# Antibody Substitutions at a Charged, Proline-Rich Site on a Bacterial EVE Domain

The target was an EVE domain-containing protein from Bacteria. The site posed a mixed chemical problem. Acidic side chains lay close to arginines on one helix, so a charge that suited one neighbour could repel the next. Beside them, loops rich in proline offered nonpolar surface that called for close packing. The binder was an antibody Fv, with a heavy chain (HC) and a light chain (LC).

Everything reported here is computed, not measured: a structure prediction model's view of the interface, and no assay, settled each outcome. Whether any of these designs really binds is unknown.

Target, EVE domain-containing protein: MSAYWAFLADPASYGWDDLVRETRAVWDGVRNAAAQRNMQRCEKGDEVLIYHTAPDKAAIGIARVVRTAYPDPNNDKLVVVDIEPVRPLERPIPLAEMKADDVLKDMSFVRMPRVAVQPITAQQWKRILKLGG

Starting antibody, HC and LC: VH: EVQLQESGPSLVKPSQTLSLTCSVTGDSVTKRILSWIRKFPGNKLEYMGYITRTGITNYHPSLKSRISITRDTSKNQYYLQLNSVTTEDTATYYCASNGLDVWGAGTTVTVSS VL: DIVLTQSPATLSVTPGDSVSLSCRASQSIGRYLHWYQQKSHESPRLLIKYASISLSGIPSRFSGSGSGTDFTLSINSVETEDFGMYFCQQAADIILTFGGGTKLEIK

Here is the predicted structure of the unmutated complex.
Amino acid sequence: MSAYWAFLADPASYGWDDLVRETRAVWDGVRNAAAQRNMQRCEKGDEVLIYHTAPDKAAIGIARVVRTAYPDPNNDKLVVVDIEPVRPLERPIPLAEMKADDVLKDMSFVRMPRVAVQPITAQQWKRILKLGG
Amino acid sequence: EVQLQESGPSLVKPSQTLSLTCSVTGDSVTKRILSWIRKFPGNKLEYMGYITRTGITNYHPSLKSRISITRDTSKNQYYLQLNSVTTEDTATYYCASNGLDVWGAGTTVTVSS
Amino acid sequence: DIVLTQSPATLSVTPGDSVSLSCRASQSIGRYLHWYQQKSHESPRLLIKYASISLSGIPSRFSGSGSGTDFTLSINSVETEDFGMYFCQQAADIILTFGGGTKLEIK
């Protein structure tokens, strides 16, 4: 049974277009302790929503975990995971739409935008796919 | 916040190599995909190519025989080299990061005798 | 190469007018289309991403629409600061391409 995650990306730093161009990314630079614990919980095959922070403020695409947590080669006190892009959403989902949706408004990343790796429930994931395709 | 600034000569003679530098502040070159773009007289933009975080490059096919994009992690800089220039290479050259969210100010290069 | 054709090449308007700028792709690019503004002596500025995402920090009079091959940038009630060049750019291919641009100028 796959888990579902939101990875929050600053598009000026590294975003969906970059992930597509590299075809596989080491997802690094995550320092928040709760986000680090979440990364350690990621398993191969887990599905990932790529969400772009400001100025975009929208969910853009779907990726998949392809390597579980391992030490960051540039900071051995942190872990990283590897992800690959799966597909863009057919329609980006703006943050404002998620905040207005009865199911999605309660997503942890909508409530806590400072935590860059956060879980999505199966019910929330199903709703994301219904809105974004 | 990341900032990009191009630098290099404003005048290059035909058949020489054009060499430009993109200096980065606010982040490491090892954490960014960097593209070079140029704007010709007449306002046409051409995407020249990019270098990934691991140093892999991809170039526009029309330029691949003459272009090189490199970086120096110790200086936190990217470089563009364009060999065997002609007057048709006269343009304003920009470096831009990632999905072209952040651009440098641009540097104008004239290729003339 | 994916060719992007922008029209019109030049659009002369009076401040307060509402305008639409067209970008057409030679093959379907889904929603992988971004819009840029470039004023004289400035670098390009990103306005709209993924055809229709309104970016924070960009005036709300700018909006984008379309998917597949036909895309539109709309400016409701043009202001004097809006005059300049507008480019579309596709991000569907690993080698990006730009449209030829539309010059928005004062009538």

Residues are numbered sequentially along each chain, not by an antibody scheme. Each mutant was built on the incumbent, the best design so far, and its substitutions were kept only if it took that place.

## HC D101H / LC I53Q

HC D101, in CDR-H3, packed on target P11 and A12 but sat near D56, a like charge. LC I53, in CDR-L2, packed on target D56 and P92. In our computational screen, D101H/I53Q was predicted to weaken binding, so the starting design remained the incumbent. H101 kept its packing and added P55, while Q53 exchanged its packing for an H-bond to the backbone of D56. The likely cost was nonpolar contact with P92, which polar Q suits poorly.

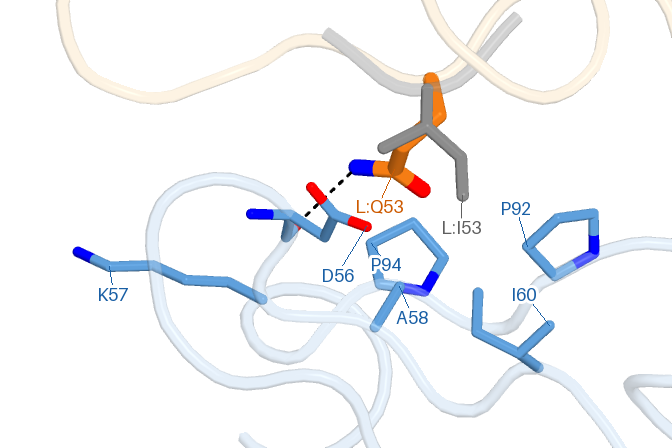
LC I53Q near target D56, A58, I60 and P92, with the old side chain in gray, the new one in orange and the target's residues in blue. Throughout, dashed lines are the polar contacts of just the one model drawn; the text counts only contacts that most of the models share.

## HC K31N / HC T52H / HC R53I / HC G99Q

HC K31 (CDR-H1) lay near target R31, a like charge. In CDR-H2, T52 packed on target E22, while R53 packed on Y14, formed salt bridges with E22 and D28, and H-bonded to the backbone of V26; its own backbone H-bonded to E22. HC G99 (CDR-H3) only grazed D17 and D18. Against the incumbent, this mutant lost heavily on predicted affinity and was dropped. The model gave no reliable placement for the new side chains. A plausible factor was R53I, since uncharged I cannot form a salt bridge with E22 or D28.

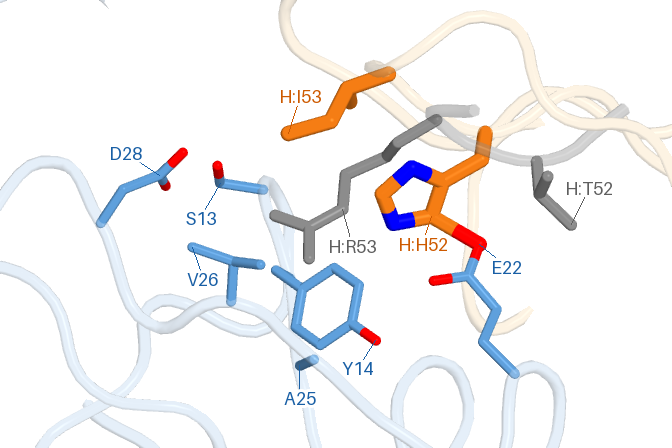
HC R53I and T52H near target Y14, E22, V26 and D28.

## HC N98H / LC H34M / LC I53R / LC S56L

HC N98 (CDR-H3) H-bonded to target D18 and the backbone of S13, packed on D18, and made a backbone H-bond to R21. LC H34 (CDR-L1) H-bonded to D17, LC I53 packed on D56 and P92, and LC S56 (CDR-L2) packed on and H-bonded to P55. Against the target, the mutant was predicted to perform far worse than the incumbent, which stayed in place. Its new contacts could not be read with confidence. Nonpolar M34 and L56 could not have repeated the old side-chain H-bonds, which may have contributed.

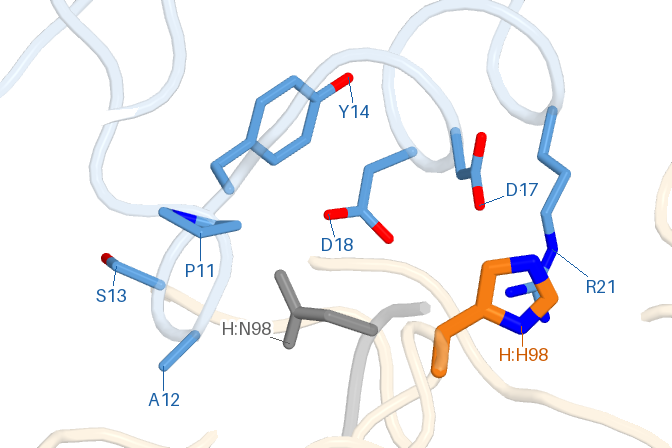
HC N98H, laid onto the earlier design's pose, near target S13, D18 and R21.

## HC R53Y / HC G99N / LC Y32G / LC S54M

HC R53 held the salt bridges to target E22 and D28, and HC G99 made slight contact with D17 and D18. LC Y32 (CDR-L1) H-bonded to W16 and packed on W16 and P88, while LC S54 (CDR-L2) lay at the edge of P55 and D56. With these four substitutions, binding was predicted to deteriorate sharply versus the incumbent, and none was kept. No dependable picture of the new contacts emerged. As with I53 on the HC, uncharged Y53 could not have restored the salt bridges, a probable part of the loss.

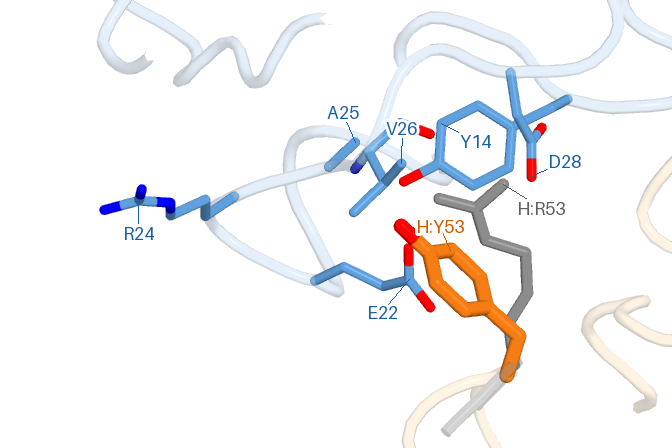
HC R53Y, laid onto the earlier design's pose, near target Y14, E22, V26 and D28.

## HC Y50D / LC Y50P

Two different tyrosines shared this number. HC Y50 (CDR-H2) packed on target R21; LC Y50 (CDR-L2) H-bonded to D17 and packed on D17, H52 and I60. As far as binding the target went, Y50D/Y50P was predicted to be strongly detrimental, and the incumbent was unchanged. The new residues could not be placed reliably. P50 on the LC has neither the aromatic ring nor the hydroxyl of Y, a likely handicap beside D17 and H52. The acid at HC position 50 did not rescue the pair, despite its opposite charge to R21.

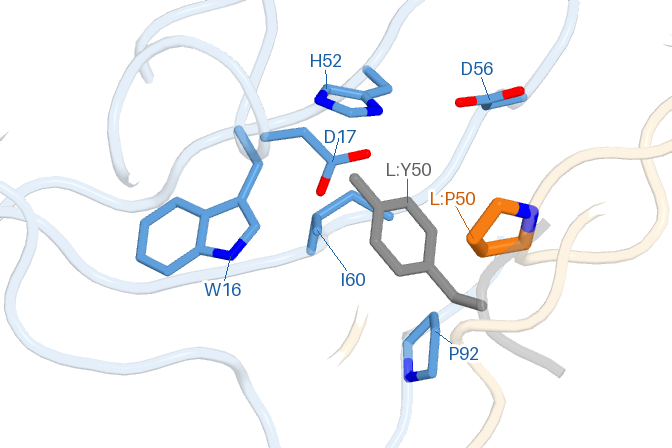
LC Y50P near target D17, H52 and I60.

## HC R32Y / LC I53T

HC R32 (CDR-H1) H-bonded to the backbone of target A12, and LC I53 packed on D56 and P92. In our computational screen, R32Y/I53T was predicted to weaken binding greatly, and neither substitution was carried forward. The replacement contacts remained unresolved. T is smaller and more polar than I, so it probably offered P92 less nonpolar surface; how much each substitution cost cannot be separated.

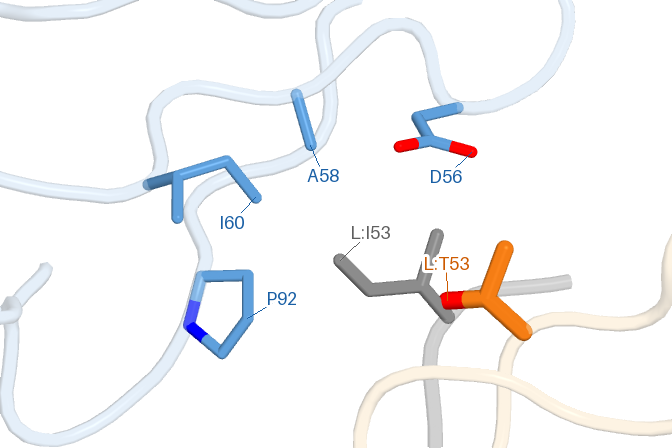
LC I53T near target D56, A58, I60 and P92.

## HC I33K / HC T52Y / LC H34K / LC K49H

HC I33 (CDR-H1) packed on target D18 and E22, and HC T52 on E22. LC H34 H-bonded to D17, and LC K49, a framework residue, packed on and formed a salt bridge with D56. Against the incumbent, the mutant lost by a wide margin on predicted affinity and was set aside. Again, the modelled contacts were too uncertain to use. The result was not explained by simple charge matching, because K33 and K34 both put positive charge near target acids.

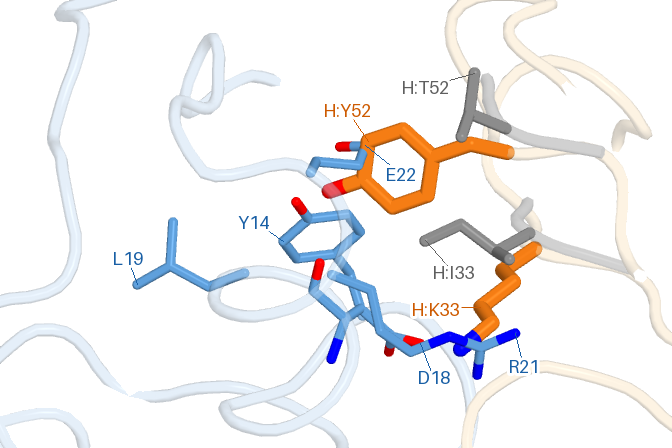
HC T52Y and I33K, laid onto the earlier design's pose, near target Y14, D18, R21 and E22.

## HC I33L / HC Y50E / HC R53W / LC S56I

HC I33 packed on target D18 and E22, HC Y50 on R21, and HC R53 bridged to E22 and D28. LC S56 packed on and H-bonded to P55. Against the target, this mutant was predicted to perform far worse than the incumbent, which was retained. The model left the new side chains without a trustworthy position. Loss of the positive charge at HC position 53 was again a reasonable suspect, as W cannot pair with E22 or D28.

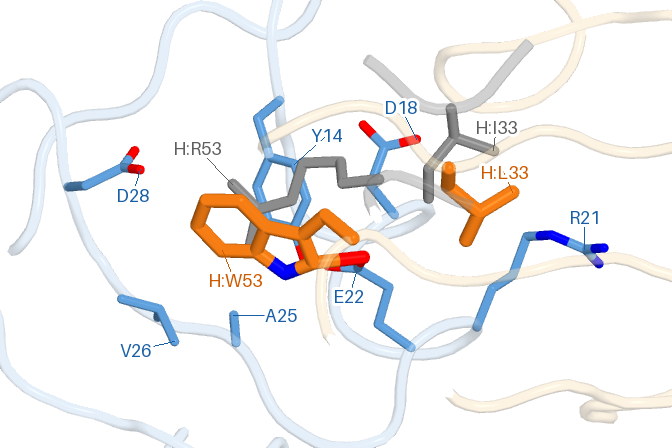
HC R53W and I33L near target D18, E22, V26 and D28.

## HC R32Q / HC N98R / LC I53L / LC I94W

HC R32 H-bonded to the backbone of target A12, and HC N98 held its H-bonds to S13, D18 and R21. LC I53 packed on D56 and P92, while LC I94 (CDR-L3) only brushed R21. With this mutant, binding was predicted to deteriorate versus the incumbent, which stood. Q32 kept just a marginal contact with S13. R98 formed a salt bridge with D18 but lay close to R21; L53 packed on D56 and A58, and W94 on R21. HC Y47 and Y50 lost their R21 contacts, and I33 lost E22. Placing R98 beside the like charge of R21 probably offset its salt bridge.

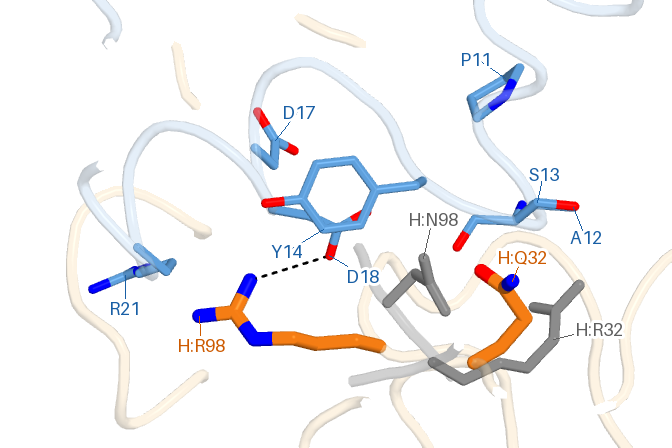
HC N98R and R32Q near target A12, S13, D18 and R21.

## HC Y50R / LC R31F

HC Y50 packed on target R21. LC R31 (CDR-L1) packed on R91 and H-bonded to the backbone of E90. As far as binding the target went, Y50R/R31F was predicted to be beneficial, and it became the new incumbent with both substitutions. R50 made only slight contact with D18 and R21. F31 packed on I60, P88, E90, R91 and P92, even though HC R32 lost its H-bond to A12. The likely gain came from nonpolar, aromatic F against the prolines and I60, but the pair was not separated.

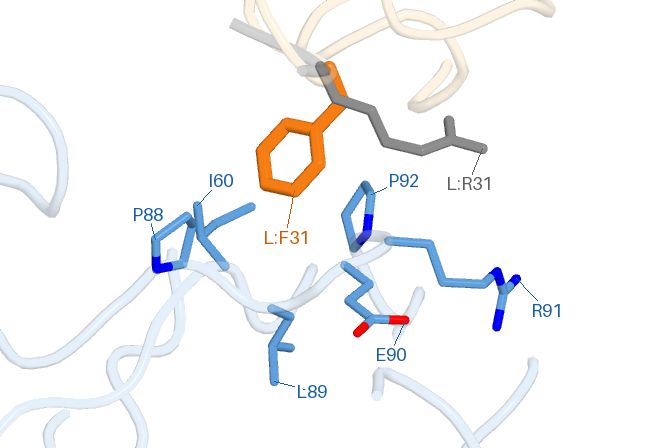
LC R31F near target I60, P88, E90, R91 and P92.

## HC R50Y / LC Y32M / LC L55M / LC A91S

HC R50, just introduced, sat loosely by target D18 and R21. LC Y32 H-bonded to and packed on W16, LC L55 (CDR-L2) packed on P55 and D56, and LC A91 (CDR-L3) skirted D17. In our computational screen, this mutant was predicted to strengthen binding, and all four substitutions entered the incumbent. The restored HC Y50 packed on R21 and H-bonded to its backbone. M32 packed on W16 and P88, M55 on P55, and S91 changed little. HC R32 regained its H-bond to A12, and I33 its packing on E22. Uncharged Y50 probably suited R21 better than R50 had, though three other substitutions came with it.

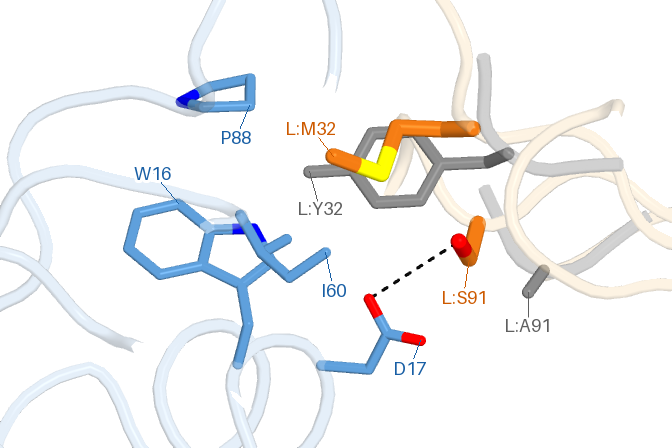
LC Y32M and A91S near target W16, D17, I60 and P88.

## HC I33V / HC D101Y / LC G30I / LC S54R

HC I33 packed on target D18, R21 and E22, while HC D101 barely met P11 and A12. LC G30 (CDR-L1) and LC S54 had no steady contact. Against the incumbent, the mutant won on predicted affinity, and all four substitutions were kept. V33 preserved the contacts of I33. Y101 packed on P11, A12, P55 and D56 and H-bonded to D56; I30 packed on P88, and R54 just reached P55. HC R32 also gained contact with S13. Replacing an acid near D56 with a neutral aromatic that could H-bond to it was a likely contributor.

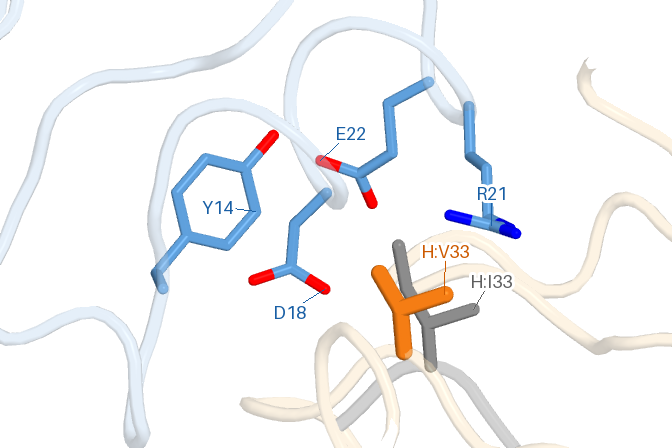
HC I33V near target D18, R21 and E22.

## HC V33Y / HC G99T

HC V33 packed on target D18, R21 and E22, and HC G99 lay lightly against D17 and D18. Against the target, V33Y/G99T was predicted to perform far worse than the incumbent, so V33 and G99 stayed. Y33 kept the packing and added H-bonds to the backbones of D18 and E22, and T99 packed on D17. Elsewhere, HC R32 lost its H-bond to S13, T52 its packing on E22, and R53 its backbone H-bond to E22. The larger side chains may have disturbed these neighbours, outweighing the local gains.

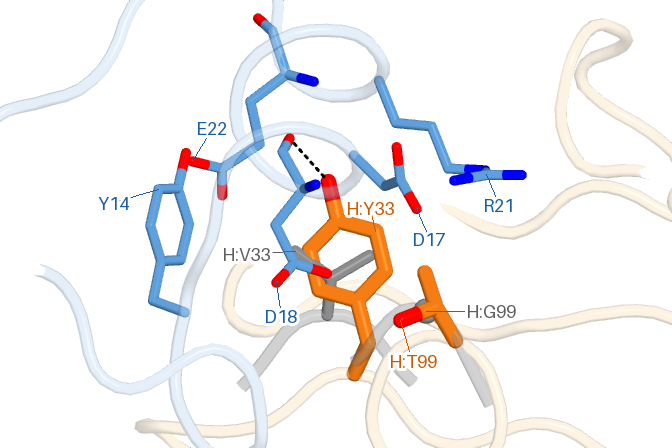
HC V33Y and G99T near target D17, D18, R21 and E22.

## LC I30Y / LC F31W / LC M32F / LC D93S

LC I30 and M32 packed on target P88, F31 spanned I60 and the loop from P88 to P92, and D93 (CDR-L3) had no steady contact. With these substitutions, binding was predicted to deteriorate versus the incumbent, and none was adopted. W31 kept the packing of F31 and added H-bonds to the backbones of L89 and E90, and F32 still packed on P88. Y30 lost its hold on P88, S93 scarcely reached R21, and HC Y47 lost its H-bond to R21. The missing nonpolar contact from I30 was one plausible cost.

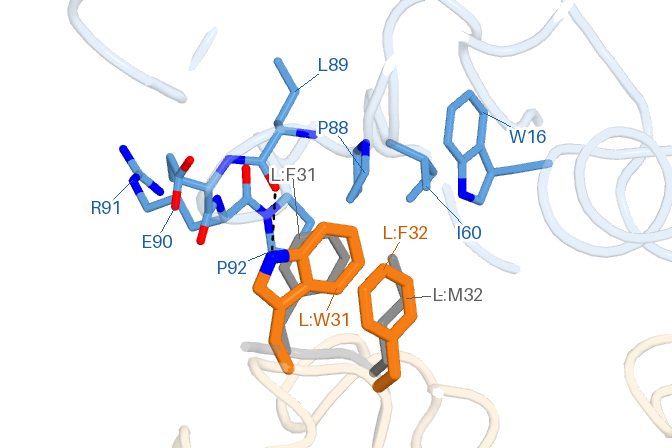
LC F31W and M32F near target W16, P88, L89, E90 and P92.

## The best design

The overall best was the I33V/D101Y/G30I/S54R mutant, which also carried LC R31F, Y32M, L55M and A91S, with HC Y50 restored. It was predicted to bind far better than the starting design, with a confidently modelled interface.

Best design, HC and LC: VH: EVQLQESGPSLVKPSQTLSLTCSVTGDSVTKRVLSWIRKFPGNKLEYMGYITRTGITNYHPSLKSRISITRDTSKNQYYLQLNSVTTEDTATYYCASNGLYVWGAGTTVTVSS VL: DIVLTQSPATLSVTPGDSVSLSCRASQSIIFMLHWYQQKSHESPRLLIKYASIRMSGIPSRFSGSGSGTDFTLSINSVETEDFGMYFCQQSADIILTFGGGTKLEIK

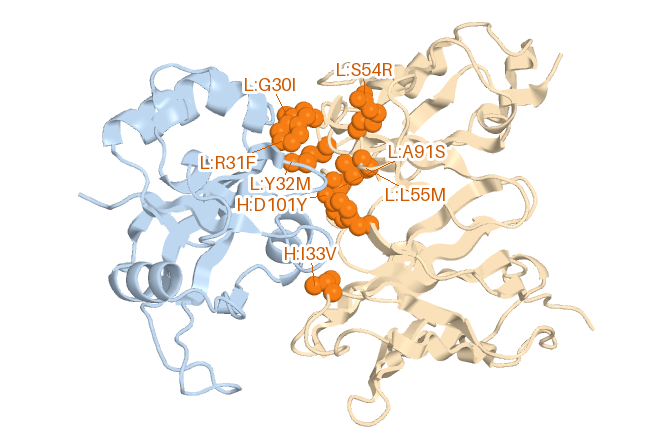
The whole final complex, with the target in pale blue, the binder in pale orange and the side chains that differ from the start as orange spheres.

## What this target wants from a binder

The predictions favor a positive charge at HC position 53, where R bridges target E22 and D28. I, Y and W all appeared there in mutants that fell far behind, though never alone. At HC position 33, they favor a compact nonpolar residue: V served well, while K, L and Y came in losing combinations. HC N98 and G99 are best left alone, since every mutant that changed either one lost.

HC position 50 favors Y beside R21. D and E accompanied large losses, and although R appeared in an improved mutant, the return to Y accompanied a further gain. At HC position 101, Y is favored for packing on the proline loops and H-bonding to D56; H, tried with a separate LC change, did not succeed.

On the LC, the predictions favor nonpolar side chains facing P88 to P92: I at 30, F at 31, M at 32 and I at 53. W at 31 kept its contacts, yet its mutant still lost, so more contact is not always better. LC Y50 and K49 are worth keeping for their polar and charged contacts with D17.

The main things to avoid are losing the charge of HC R53, placing a new positive charge against R21, and adding bulk at HC positions 33 and 99. Because most substitutions were tested together, these remain working preferences, best checked one at a time.